# Reading an antibody interface with the protease inhibitor Inh

An arginine stood out at this site: a long, charged side chain next to a short glutamine–glycine–serine loop. It belonged to our target, the protease inhibitor Inh from Roseobacteraceae, and facing it was an antibody Fv.

Here was the target: MRNAIALILAASCGTPACAQEQMTPQDFLDLAVNRTLSFTSVGSENLVGVEQFLRHDLSVWADETGRCTYGRIELRGPHLCFLYEDAPDPNNCWIPFMDDGTLLVMSQGSREVQRISDISDKPVICEGAPVS

And here was the starting design: VH: DVQLQESGPSLVKPSQTLSLTCSVTGDSKRIFALSWIRKFPGNRLEYMGYVFIETDSDYNPSLKSRISITRDTSKNQYYLDLNSVTTEDTATYYCANESNNYWGQGTLVTVSA VL: DIVLTQSPATLSVTPGNSVSLSCRASQSIGKYLHWYQQKSHESPRLLIKYAKKLQSGIPSRFRGRGRGTRFRLSINSVETEDFGMYFCQQTQDDDYTFGGGTKLEIK

Backbone model:
Amino acid sequence: MRNAIALILAASCGTPACAQEQMTPQDFLDLAVNRTLSFTSVGSENLVGVEQFLRHDLSVWADETGRCTYGRIELRGPHLCFLYEDAPDPNNCWIPFMDDGTLLVMSQGSREVQRISDISDKPVICEGAPVS
Amino acid sequence: DVQLQESGPSLVKPSQTLSLTCSVTGDSKRIFALSWIRKFPGNRLEYMGYVFIETDSDYNPSLKSRISITRDTSKNQYYLDLNSVTTEDTATYYCANESNNYWGQGTLVTVSA
Amino acid sequence: DIVLTQSPATLSVTPGNSVSLSCRASQSIGKYLHWYQQKSHESPRLLIKYAKKLQSGIPSRFRGRGRGTRFRLSINSVETEDFGMYFCQQTQDDDYTFGGGTKLEIK
Repeated sequence: MRNAIALILAASCGTPACAQEQMTPQDFLDLAVNRTLSFTSVGSENLVGVEQFLRHDLSVWADETGRCTYGRIELRGPHLCFLYEDAPDPNNCWIPFMDDGTLLVMSQGSREVQRISDISDKPVICEGAPVS
Repeated sequence: DVQLQESGPSLVKPSQTLSLTCSVTGDSKRIFALSWIRKFPGNRLEYMGYVFIETDSDYNPSLKSRISITRDTSKNQYYLDLNSVTTEDTATYYCANESNNYWGQGTLVTVSA
Repeated sequence: DIVLTQSPATLSVTPGNSVSLSCRASQSIGKYLHWYQQKSHESPRLLIKYAKKLQSGIPSRFRGRGRGTRFRLSINSVETEDFGMYFCQQTQDDDYTFGGGTKLEIK
């Protein structure tokens, strides 16, 4: 279903001025699977990293230096949780949402917000093999 | 570049509702969630709760039965309502996005007969 | 519920000396521990995120360490501007709780 973003905008807010809208983790995954998403810090505008969604439960994360790791993906209520093999953290959980048509995620552990600044069909580029 | 300011009464009687407003000015697009935090006499801090989008509020369990935190996006304002106050609710109240180090100046609220 | 216990409650120090403040969690919180300073008549200020990450504009004499249940904030060569309250906060769950605080005061 291509229109998950459009559905969210139409269903959750009766006007364009109500621009912020929580998105279910499943809807985010349905959009992200088989794609590569770039994450940029809100405020600093620095690239945080790039994540390729291989399956609904598996990803590859490349940080800003190009170092890669595999991530396991789990849904917990309103959260997407990522367990990366190089630095396991069972509480690395994020809430997806929309703001003015832009996809964003907010960290449960710090309320840091990142914007999805690019969506590509190409795999991530790693500066070496993914660390497992 | 983001400014937070609390407003509301400085004196509230026991059993009434304490109602505070947090106004956000400057680059408000950097604020997606807002917390209320209070400091008691004796310098203890208490996290009261936060609001993130209309459907994602979370409250300190000790306050959950009598607290409400809400927002009005069109006014860039956030609200705290604390019901059935007692003298133990006397504190300085802050609105904050503390993890990004945005804090209001705080407002002292005294609960007294 | 996650409880943070800070010790000591009060710490008296002569400027120029170094101190270490303790925060202990009732269960593991991984790296999800943050340190704040609050001076008299000021709003709190974030010093350290994620146990160890010193924030921009904070002097390098502040250092955080720890993981899991035991955390420390060190201040090398305390300056007169450092006196005040220090709080730890956990964010491992959605109930972002604070420790009871440590008052740093002149000896």

Every structure here was modelled, and every binding outcome was a prediction, not a measurement. I numbered each chain sequentially, without an antibody numbering scheme. Binder residues carry VH or VL, and all others belong to the target.

At the outset, our arginine, R111, met VH Y47, VH Y50 and VL Y96. VH also covered a largely hydrophobic patch around F97, while VL reached the loops holding D89, N91 and Q108 to S110.

## 1. VH F32Y + VL Y96R

When VH F32Y + VL Y96R went in, what we saw was tighter predicted binding. VH Y32 kept the phenylalanine's packing against Q20, F97, D99, L104 and V113, and added a hydrogen bond to D99. VL R96 hydrogen-bonded to the backbone of Q108 and G109, where the tyrosine had reached Q108 and S110, although it brought a like charge near R111. VH R30 also gained a salt bridge to D99.

Neither mutation could take sole credit, and both went forward in the current lead.

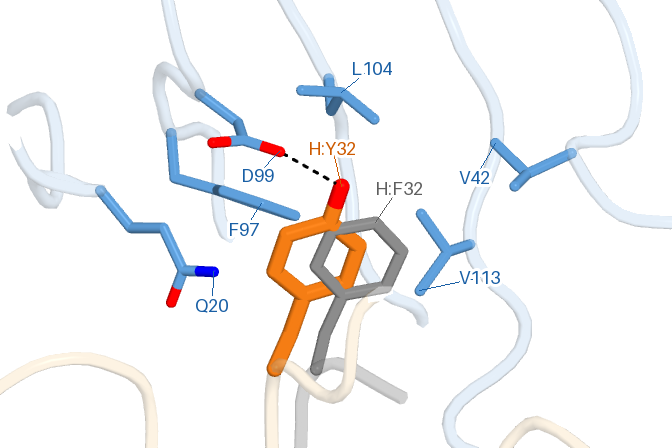
VH F32Y beside Q20, F97, D99, L104 and V113, with the old side chain gray, the new one orange and the target's residues blue. Each close-up shows one of several predicted models, with close polar atoms joined by dashes; the description keeps to bonds found in a majority of the models.

## 2. VL T91V

For VL T91V, the computed call was weaker binding than the current lead. Threonine had rested against G109 and hydrogen-bonded to its backbone, whereas valine only grazed it. The two side chains are nearly the same size, so the missing hydroxyl was the likely cause, though VH E98 also lost its salt bridge to R111.

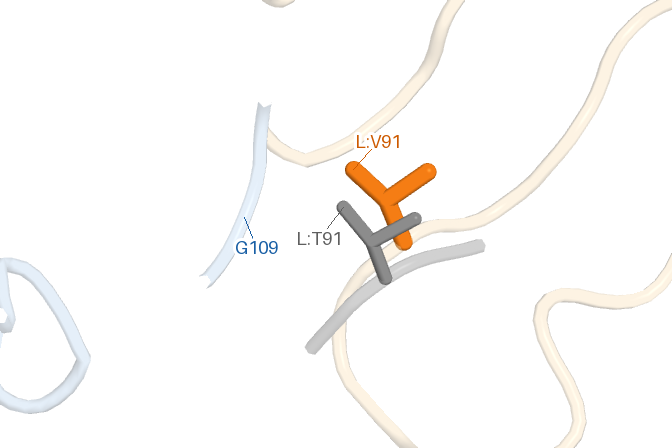
VL T91V beside G109.

## 3. VH Y32N

When the binder took on VH Y32N, the result was a large predicted loss of binding. Asparagine kept only the contact with F97, giving up the remaining packing and the hydrogen bond to D99. Apparently a small polar group could not replace a ring that spanned the patch.

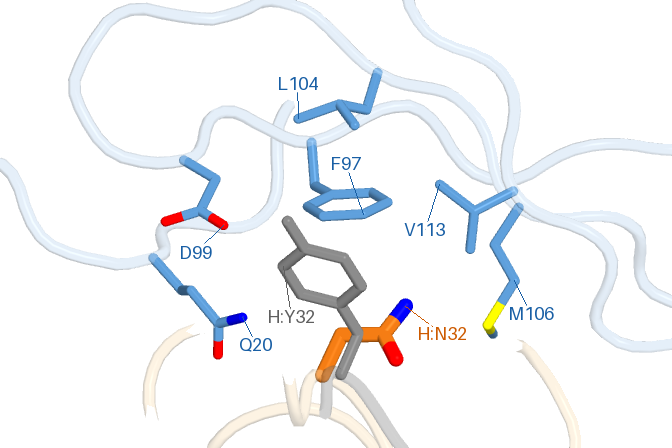
VH Y32N among Q20, F97, D99, L104 and V113.

## 4. VH E98S

The VH E98S variant was predicted to bind less tightly than the current lead. This CDR-H3 glutamate had lain against R111 and formed a salt bridge with it, while serine scarcely reached the target. VH D58 picked up a salt bridge to R111, but that seemed an incomplete substitute.

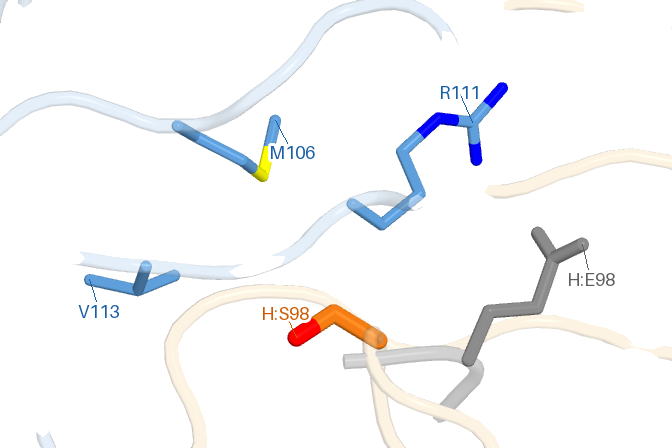
VH E98S near M106, R111 and V113.

## 5. VL Y32R

With VL Y32R introduced, we saw looser binding in the model. The CDR-L1 tyrosine had packed against D89, N91 and G109, with hydrogen bonds to D89 and the N91 backbone. Arginine formed a salt bridge with D89 and held on to N91, but left G109, and VL T91 lost its hydrogen bond there too. The ring's fit probably mattered more than a new charge pair.

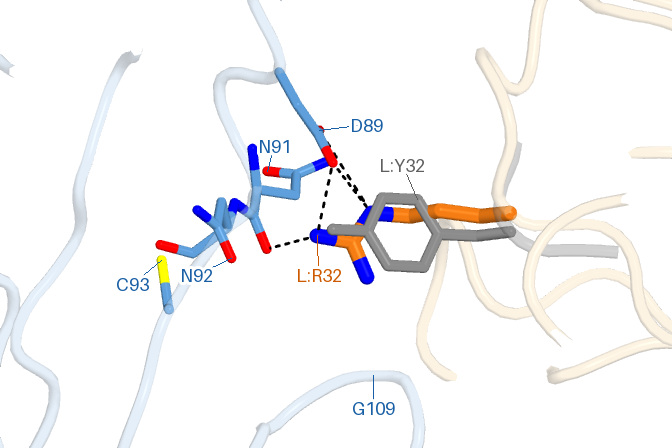
VL Y32R near D89, N91 and G109.

## 6. VH S99W

For VH S99W, the prediction was sharply weakened binding. The CDR-H3 serine had touched R111 and hydrogen-bonded to its backbone. Tryptophan spread over S110, R111 and E112 without that bond, while VH A33 came away from M106 and VH F52 from Q22. Its bulk may have disturbed the surrounding fit.

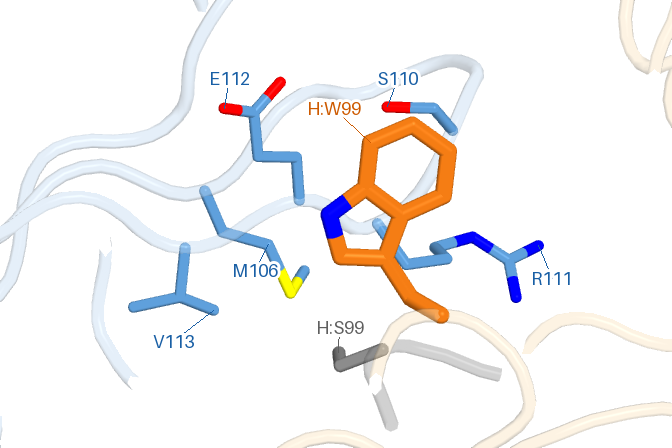
VH S99W against S110, R111 and E112.

## 7. VL Q92Y

Once the binder took on VL Q92Y, predicted binding improved. In CDR-L3, glutamine had offered N91 a hydrogen bond. Tyrosine packed against N91 and hydrogen-bonded to it through its own backbone, while VL Y50 gained a bond to the S110 backbone. The ring plausibly added contact surface while preserving a polar link, and the mutation joined the current lead.

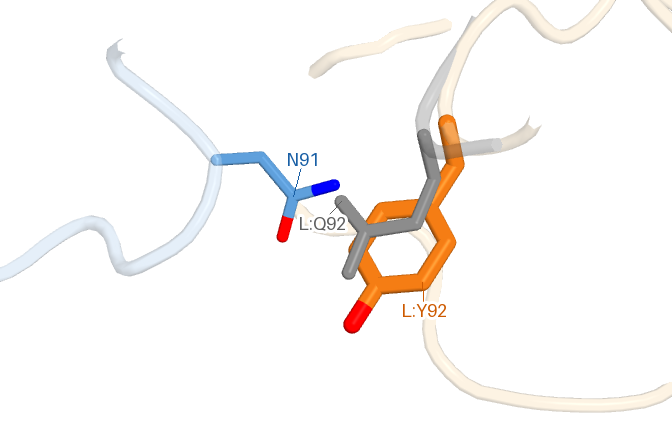
VL Q92Y beside N91.

## 8. VL Y32L + VL R96H

The VL Y32L + VL R96H variant was computed to bind far less tightly than the current lead. Leucine retained only packing against D89, with none of the tyrosine's hydrogen bonds. Histidine lost the arginine's bond to the Q108 backbone and merely brushed the loop. Both contacts had thinned at once, so I could not divide the blame.

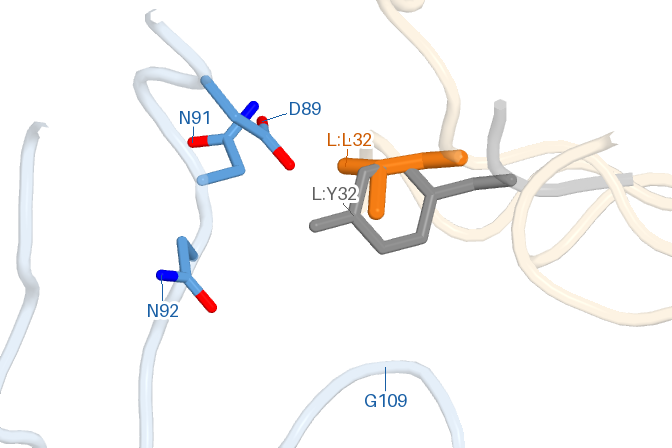
VL Y32L near D89, N91 and G109.

## 9. VH S99T

When VH S99T went in, predicted binding held steady. Threonine's packing and backbone hydrogen bond went to S110, where serine's had gone to R111, and several contacts elsewhere were exchanged. A small side chain with a hydroxyl seemed to serve in either arrangement. The current lead kept its serine.

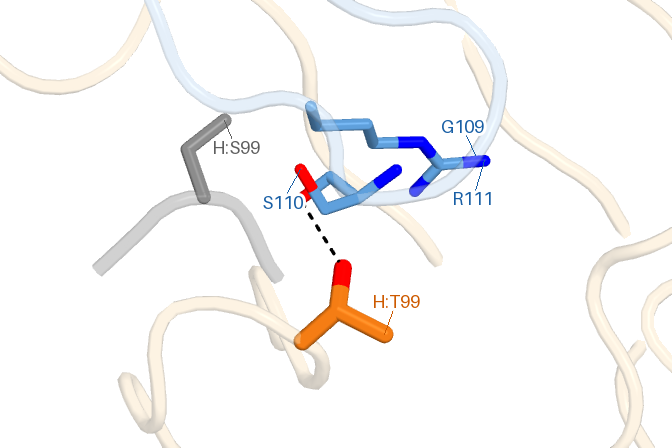
VH S99T near G109, S110 and R111, with the old binder laid onto the new pose.

## 10. VH S99G

On VH S99G, the computed verdict was much weaker binding. With no side chain, glycine lost both the packing and the hydrogen bond at R111 and hardly met S110. Neighbouring VH E98 also stopped packing against R111. Extra flexibility in CDR-H3 may have added to the cost.

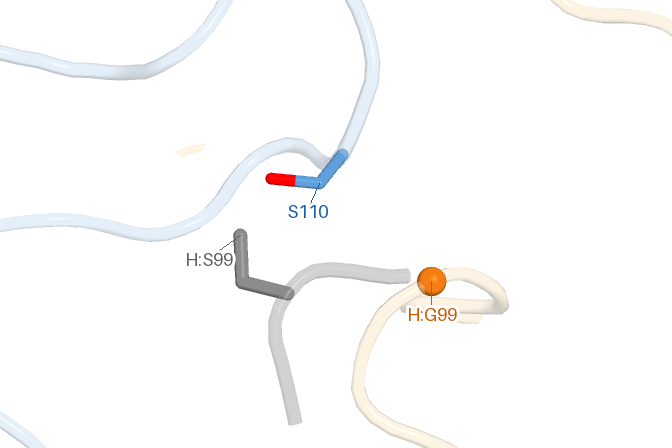
VH S99G beside S110, with the old binder laid onto the new pose.

## 11. VL R96V

Giving the binder VL R96V produced a large loss of modelled binding. Arginine had stretched from CDR-L3 to the Q108 backbone and lain against R111, but valine made no lasting contact with the target. This step isolated the position, and suggested that arginine's reach outweighed any repulsion from R111.

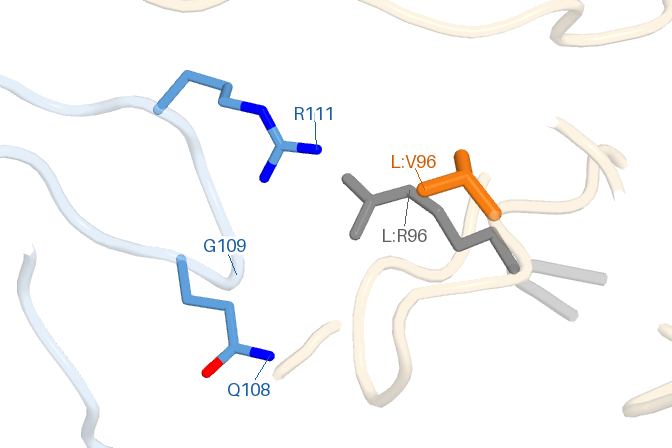
VL R96V near Q108, G109 and R111.

## 12. VH S99A

The VH S99A variant was expected to bind less tightly than the current lead. Alanine still touched R111 but could not make serine's hydrogen bond to the backbone. The penalty was milder than with glycine or tryptophan, which fitted a preference for a compact side chain, ideally one bearing a hydroxyl.

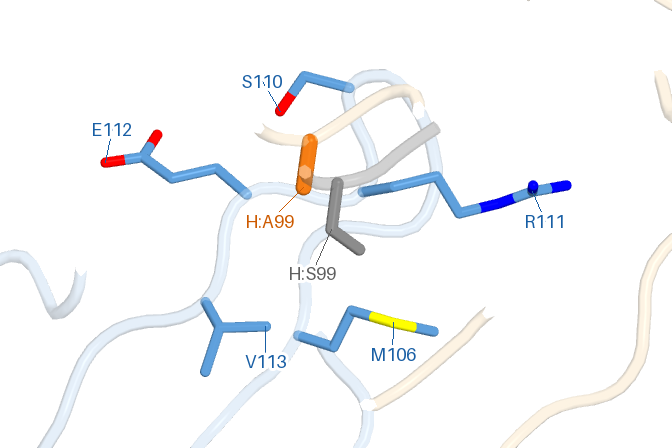
VH S99A near S110, R111 and E112.

## 13. VL R96S

With VL R96S in place, we saw far looser predicted binding. Like valine, serine found no steady partner on the target, and a new hydrogen bond from VL D94 to Q108 did not make up the difference. Polarity without length apparently achieved little here.

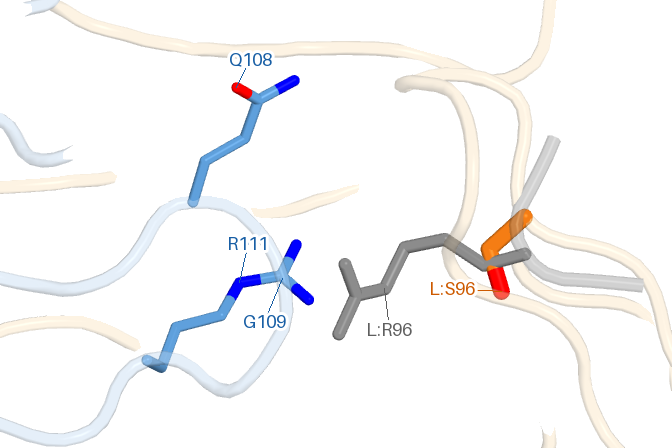
VL R96S near Q108, G109 and R111.

## 14. VH D56Y

For VH D56Y, the computed call was improved binding over the current lead. The CDR-H2 aspartate had only skimmed Q22. Tyrosine settled against P78 and I95, nonpolar residues well suited to an aromatic ring, and adjacent VH T55 gained a hydrogen bond to Q22. The gain probably came from widening the interface at a nearly idle position, and the mutation was carried forward.

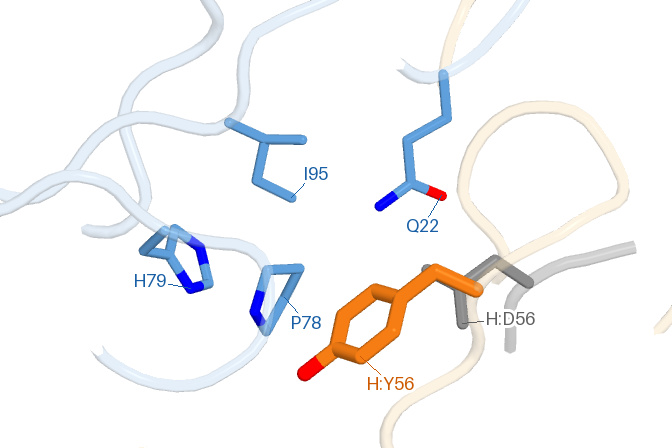
VH D56Y among Q22, P78, H79 and I95.

## 15. VH Y32D + VL Y50F

When the binder took on VH Y32D + VL Y50F, the result was a large predicted loss of binding. The model could not place this variant reliably, so its contacts were unknown. Aspartate would have replaced the ring over F97 with a negative charge near D99, and phenylalanine lacked the hydroxyl of VL Y50, which had hydrogen-bonded to S110. Either explanation remained conjecture.

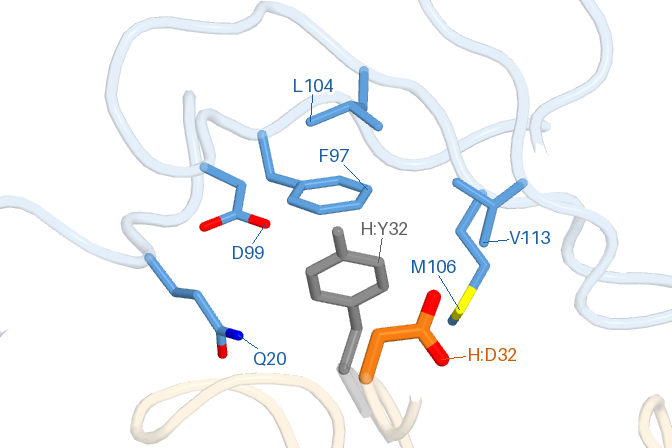
VH Y32D near Q20, F97, D99 and V113, with the variant laid onto the earlier design's pose.

## 16. VH Y50M + VL R96D

The VH Y50M + VL R96D variant was predicted to bind far less tightly than the current lead. Methionine largely gave up the tyrosine's packing against R111. VL D96 formed a salt bridge with R111 but lost the bond to the Q108 backbone, while VH E98 lost its own salt bridge and packing with R111. The new charge pair seemed a poor trade, though the two mutations' effects could not be separated.

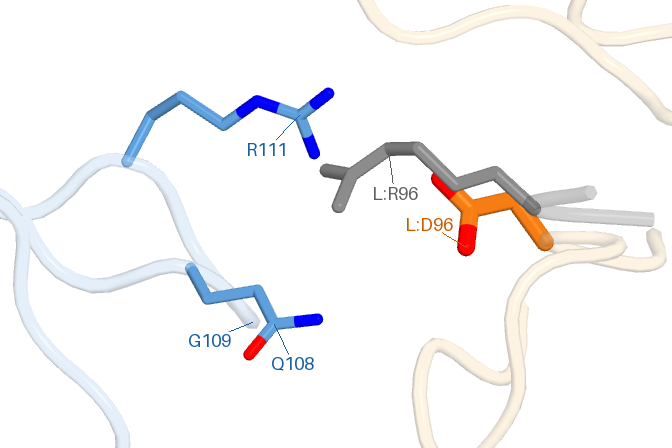
VL R96D near Q108, G109 and R111.

## 17. VL G30N

When VL G30N was introduced, modelled binding stayed about the same. The CDR-L1 glycine had made no stable contact, and asparagine only brushed P88 and D89. VH Y56 slipped off I95 without an evident penalty, which the contacts did not explain. The current lead stayed as it was.

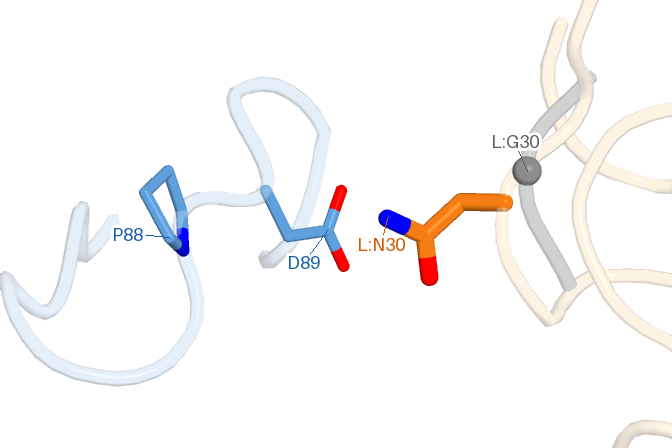
VL G30N beside P88 and D89.

## What this target wanted from a binder

The best design carried VH F32Y + VH D56Y + VL Q92Y + VL Y96R. It was predicted to bind far better than the start, with a confidently modelled interface.

Its sequence was: VH: DVQLQESGPSLVKPSQTLSLTCSVTGDSKRIYALSWIRKFPGNRLEYMGYVFIETYSDYNPSLKSRISITRDTSKNQYYLDLNSVTTEDTATYYCANESNNYWGQGTLVTVSA VL: DIVLTQSPATLSVTPGNSVSLSCRASQSIGKYLHWYQQKSHESPRLLIKYAKKLQSGIPSRFRGRGRGTRFRLSINSVETEDFGMYFCQQTYDDDRTFGGGTKLEIK

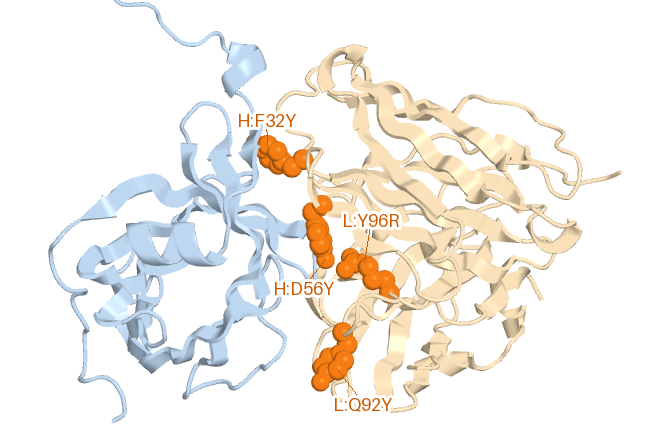
The whole final complex, with the target pale blue, the binder pale orange and the side chains that differ from the start as orange spheres.

So let me return to our arginine. Around R111, the predictions favored an acidic partner at VH position 98 and a small hydroxyl-bearing residue, serine or threonine, at VH position 99. Along the neighbouring loop they favored hydrogen bonds to the target's backbone, from VL T91 to G109 and from the long VL R96 to Q108.

Elsewhere they favored tyrosines: VH Y32 across the F97 patch and bonded to D99, VH Y56 over P78 and I95, VL Y32 between D89, N91 and G109, and VL Y92 against N91.

They argued against replacing the ring at position 32 of either chain, shortening VL R96, removing the hydroxyl of VL T91 or VH S99, or crowding the latter position with a bulky group. And a new salt bridge did not rescue predicted binding when existing packing and hydrogen bonds were lost along the way.